The target was universal stress protein F from Rhodobacterales. Its binding site took in a β-strand near the C-terminus, the helices flanking it and a neighbouring loop. The structures and binding effects described here were all computed, and no binder was made or assayed.

Target sequence: MFNTILVPVALDHTETIARKLEVARQLRGPEGRIIAVSVFEGIPTYVAEYAMVKPDRTKMLQEIRRAFDVALTGQEDVERVTLAGKPGVVIATYADEIGADLIVTGASRPGSEGYALGSTASRLARRAPCSVLVVR

Starting minibinder, 67 residues: GKSYAYLVTPKGDVYALELVENESGHIRISKIELLHSGVDSSEKPRELIEHYMREDPKAAARMARLN

The binder's first strand paired with the target's, its Y6 and V8 making backbone hydrogen bonds to target V134 and V132. Its sheet also covered target L133 and the helix bearing R19 and L27, while its first helix lay along target Y115 to L117 and reached R126 and R136. Each variant was built on the running best, initially this design, and judged against it.

Under Y6->E and P10->D, the predicted affinity moved downward. Binder E6 kept the backbone bond to target V134 and added a salt bridge to R136, and binder D10 still touched target C130. Elsewhere, contacts with target L27 and L117 were lost. The new charge pair apparently did not repay the cost, which could have come from either substitution.

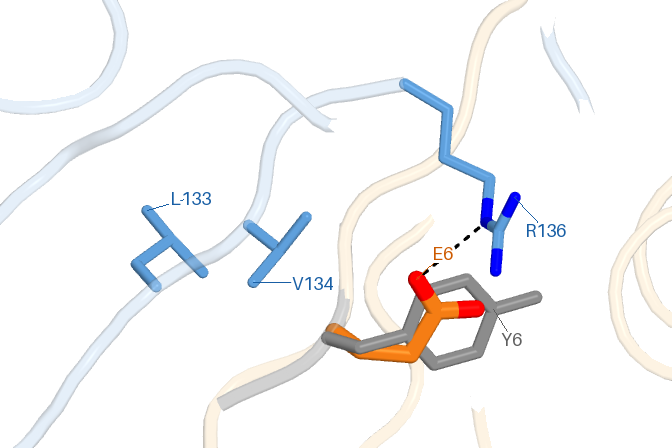
Y6->E beside target L133, V134 and R136, with the old side chain gray, the new one orange and target residues blue. Only one of the repeated predictions is pictured each time, with dashes for its possible hydrogen bonds; some don't hold up in repeat predictions, and the text doesn't count them.

The Y4->F, R54->V variant was predicted to bind about as tightly as the running best. Either ring at binder position 4 only grazed the target. In the binder's helix, V54 rested on target A116 where the arginine had met Y115, an exchange that seemed to matter little.

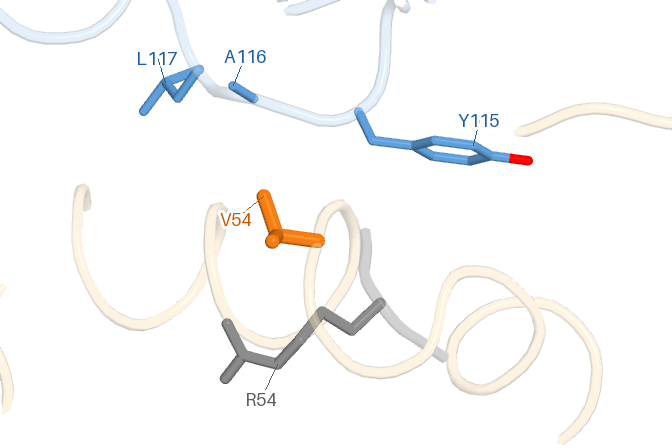
R54->V with target Y115, A116 and L117.

The bottom line on I27->Y was essentially unaffected binding in the model. The tyrosine, in the binder's third strand, stayed against target R19 and traded packing on E22 and V23 for a backbone hydrogen bond to E22. Its neighbours gained contacts with the same target helix, perhaps balancing the account.

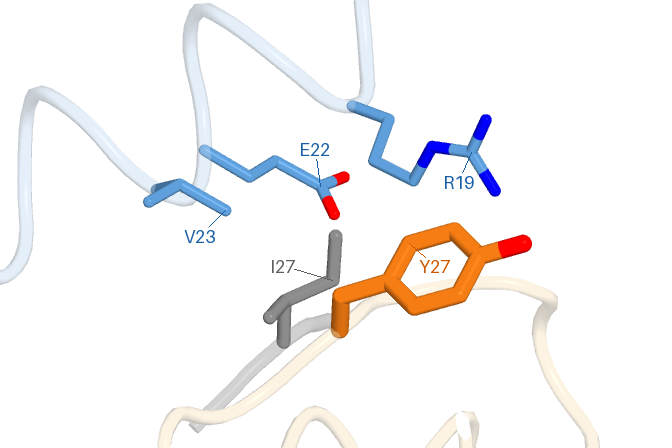
I27->Y with target R19, E22 and V23.

With Y6->F, the computed affinity hardly moved. The backbone bond to target V134 persisted, and the tyrosine hydroxyl appeared dispensable as long as the ring remained.

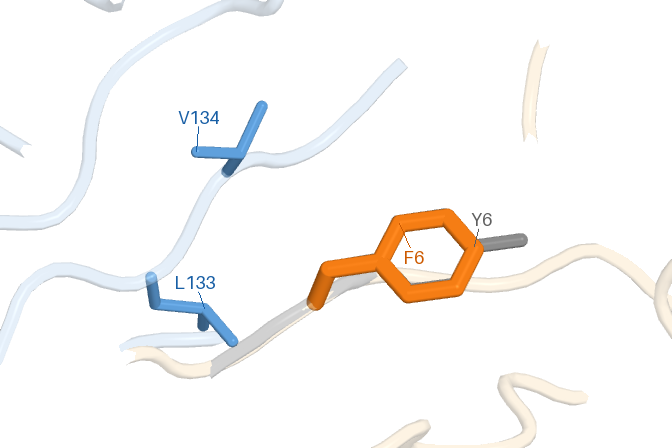
Y6->F with target L133 and V134.

The complex with the L7->V, L19->Y variant was modelled as less tight than that of the running best. Binder V7 still met target L133, binder position 19 remained marginal, and binder S3 lost its hydrogen bond to target R19. A shorter side chain may have covered target L133 less well, or the added ring may have disturbed its surroundings.

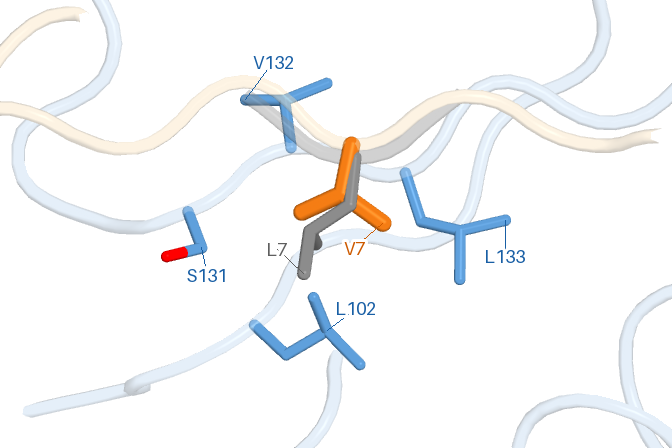
L7->V with target L102, S131, V132 and L133.

For D56->E with A59->V, both in the binder's helix, the prediction was improved binding. The glutamate, one methylene longer, kept the salt bridge to target R136, while position 59 had no lasting target contact before or after. Binder P45 gained packing on target A125, binder R46 no longer sat near the like charge of target R126, and binder M53 left target L117. This suggested a resettling of the helix, attributable to neither substitution alone. Both were carried forward.

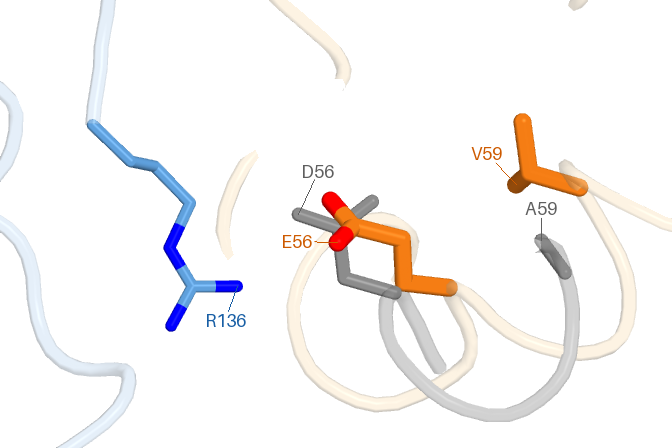
D56->E and A59->V with target R136.

Under R46->D, the predicted affinity moved upward. The arginine had lain against target L117 and S122, whereas the aspartate hydrogen-bonded to S122 and packed against it and R126. Binder E50 and M53 also closed onto target L117. A short acidic side chain probably suited the neighbourhood of target R126 better than another long cation. This variant became the running best.

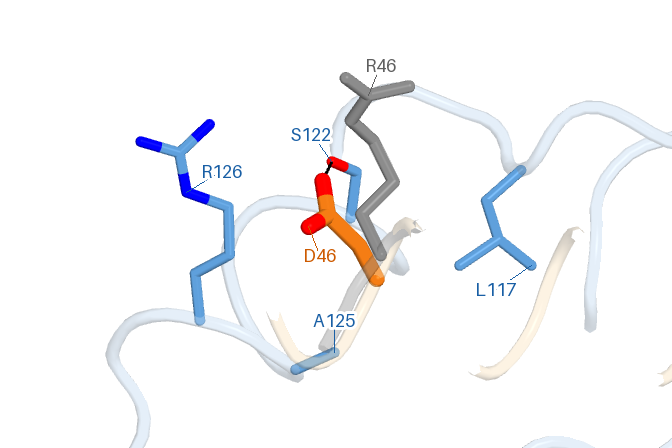
R46->D with target L117, S122, A125 and R126.

The Y6->I, E56->D variant was expected to bind far less tightly than the running best. The backbone bond to target V134 and the salt bridge to R136 both survived, although binder V8 came away from target A125. These contacts hardly explained so large a fall; the missing ring, the shorter acid or both could have contributed.

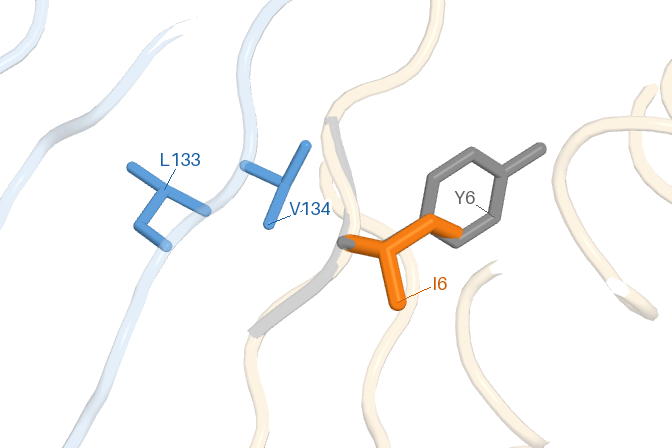
Y6->I with target L133 and V134.

The verdict on L19->M was little change in predicted binding. In the binder's second strand, methionine lay against target V23 as leucine had, suggesting that either nonpolar chain served.

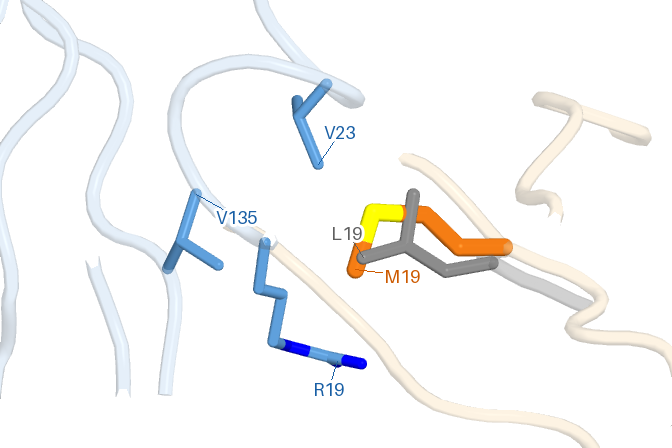
Binder L19->M with target R19, V23 and V135.

With K44->W and M53->W, the computed affinity declined. Neither residue at binder loop position 44 held a steady contact. Binder W53 retained the methionine's contacts with target Y115, L117 and R136 and added A107, so lost contacts were not the explanation. A bulky, rigid indole may have fitted poorly at either position.

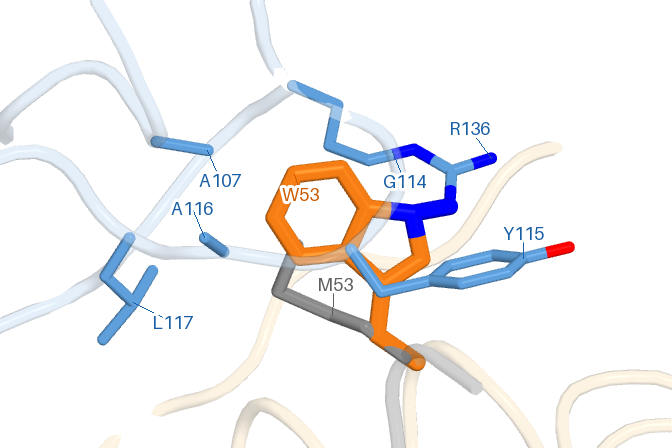
M53->W with target A107, G114, Y115, A116, L117 and R136.

The complex with the Y6->H, E50->D variant was predicted to be looser than that of the running best. Binder H6 maintained the strand pairing. Binder E50 had packed against target A116 and L117 and hydrogen-bonded to the L117 backbone, but D50 scarcely reached either. The shorter acid was a plausible cause, though the histidine may have shared the blame.

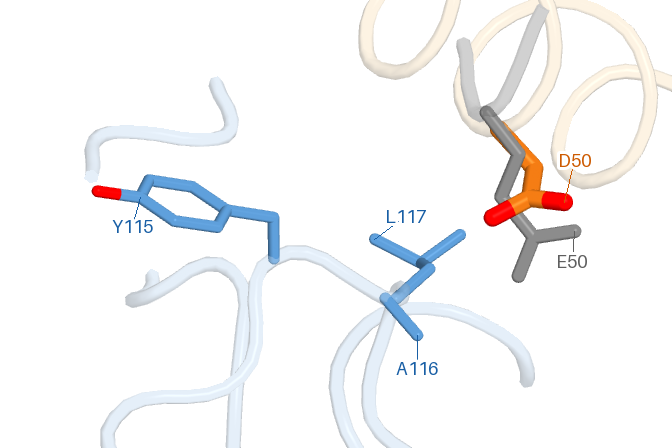
E50->D with target Y115, A116 and L117.

The bottom line on G12->V with E33->L was improved binding in the model. Neither position, in the binder's second and third strands, steadily touched the target before or after. Elsewhere, binder E47 gained a salt bridge to target R126 and binder K44 packed against that arginine, while binder V8 lost packing on target V132. The benefit was presumably indirect, perhaps through a better-ordered sheet. The pair entered the running best together.

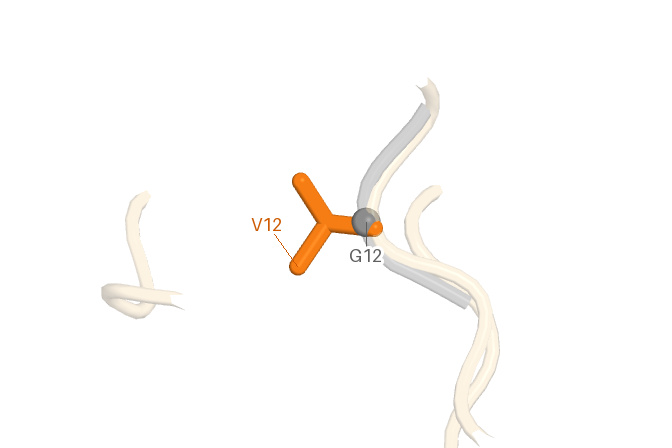
G12->V, with no target residue close enough to be drawn.

Under I49->E and M53->E, the predicted affinity fell steeply. Binder I49 had covered target L117 and V134, and E49 retained only V134. Binder E53 gave up the methionine's packing and merely brushed target V134 and R136. Polar bonds to target S122 and R126 also disappeared. Two carboxylates, costly to strip of water, were probably ill suited to this largely nonpolar patch.

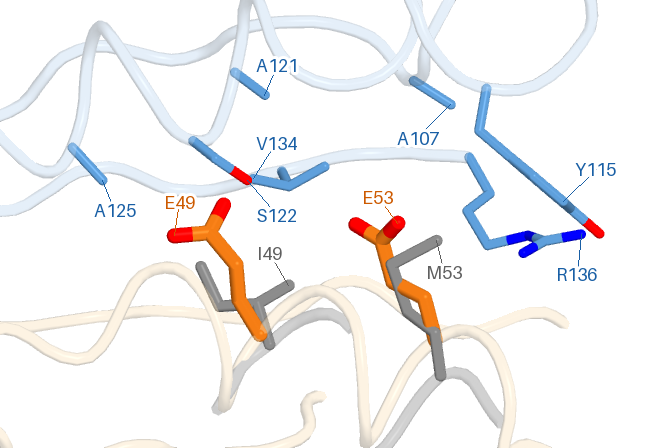
I49->E and M53->E with target A107, Y115, A121, S122, A125, V134 and R136.

The R54->K variant was computed to bind about as tightly as the running best. Lysine only skimmed target Y115, on which arginine had rested. As with the earlier valine, that contact seemed expendable.

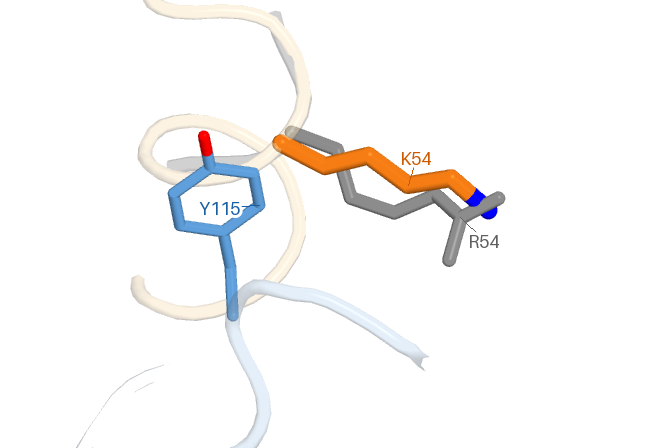
R54->K with target Y115.

For E47->V, the prediction was binding largely unaffected. The salt bridge to target R126 vanished and valine found no steady partner, while binder M53 gained contact with target A107. With binder D46 already beside that arginine, a second acid may have added little.

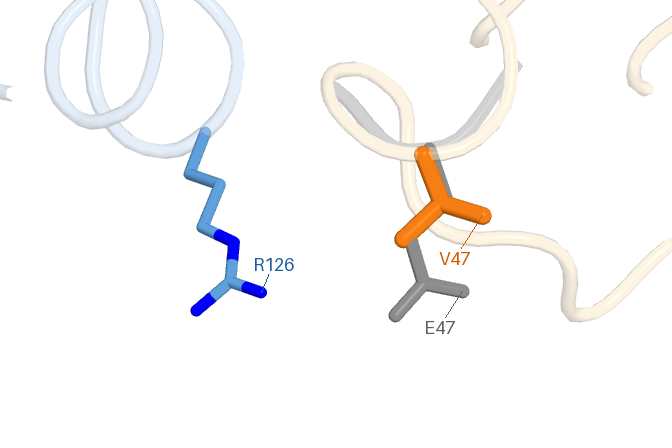
E47->V with target R126.

With V8->F and E56->W, the modelled affinity dropped sharply. Binder F8 kept its backbone bond to target V132 but packed against V134 instead of A125. Binder W56 lay against target Y115 and R136 at the expense of the salt bridge. The binder's sheet also lost packing on target V23, Q26 and L27, as though the added bulk had displaced it.

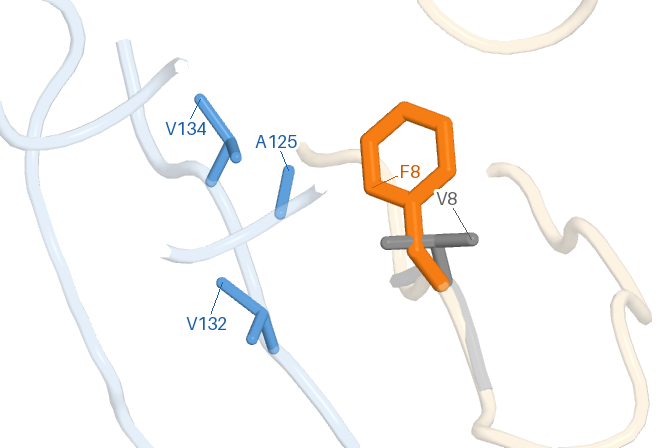
V8->F with target A125, V132 and V134.

The complex with the I27->V, K44->N variant was predicted to be about as tight as that of the running best. Binder V27 stayed on target R19 and exchanged packing on E22 for backbone bonds to target E22 and Q26. Binder N44 touched target R126 without the lysine's like charge, with no evident net benefit.

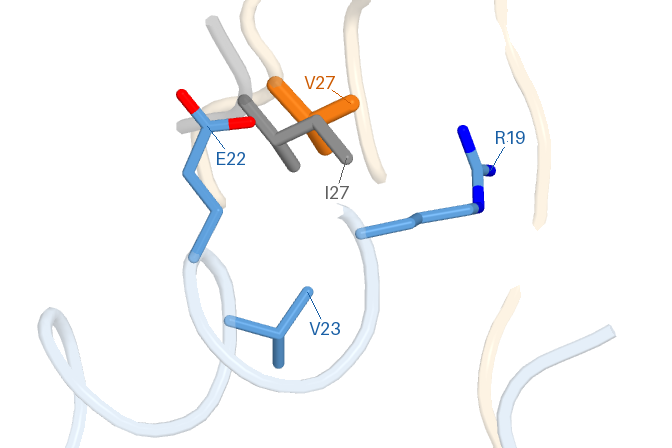
I27->V with target R19, E22 and V23.

The best design overall carried G12->V, E33->L, R46->D, D56->E and A59->V. It had a confidently modelled interface and was predicted to bind far better than the starting design.

Its sequence: GKSYAYLVTPKVDVYALELVENESGHIRISKILLLHSGVDSSEKPDELIEHYMREEPKVAARMARLN

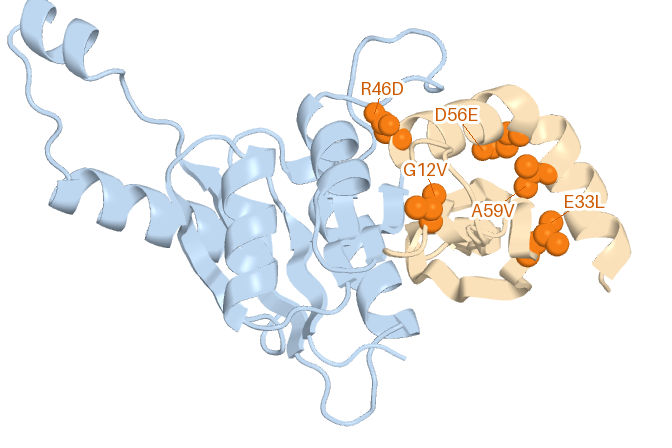
The whole final complex, with the target pale blue, the binder pale orange and the side chains that differ from the start as orange spheres.

The predictions favoured a binder that paired with target V134 and V132 through the backbone of positions 6 and 8, with nonpolar A5, L7 and L17 over target L133. Tyrosine or phenylalanine served at binder position 6, and compact valine at 8. Along the binder's helix they favoured hydrophobic I49 and M53 against target L117, surrounded by acids: aspartate at 46 for target S122 and R126, glutamate at 50 for the target L117 backbone, and glutamate at 56 for target R136. Only the gain at 46 was isolated; E56 and the noncontacting V59 arrived as a pair, as did V12 and L33. Binder positions 27, 47 and 54 tolerated the changes tried.

The predictions argued against arginine at binder position 46 and, on the less certain evidence of paired substitutions, against acids at 49 and 53, shorter acids at 50 and 56, loss of the six-membered ring at 6, and large aromatic side chains at 8, 53 and 56.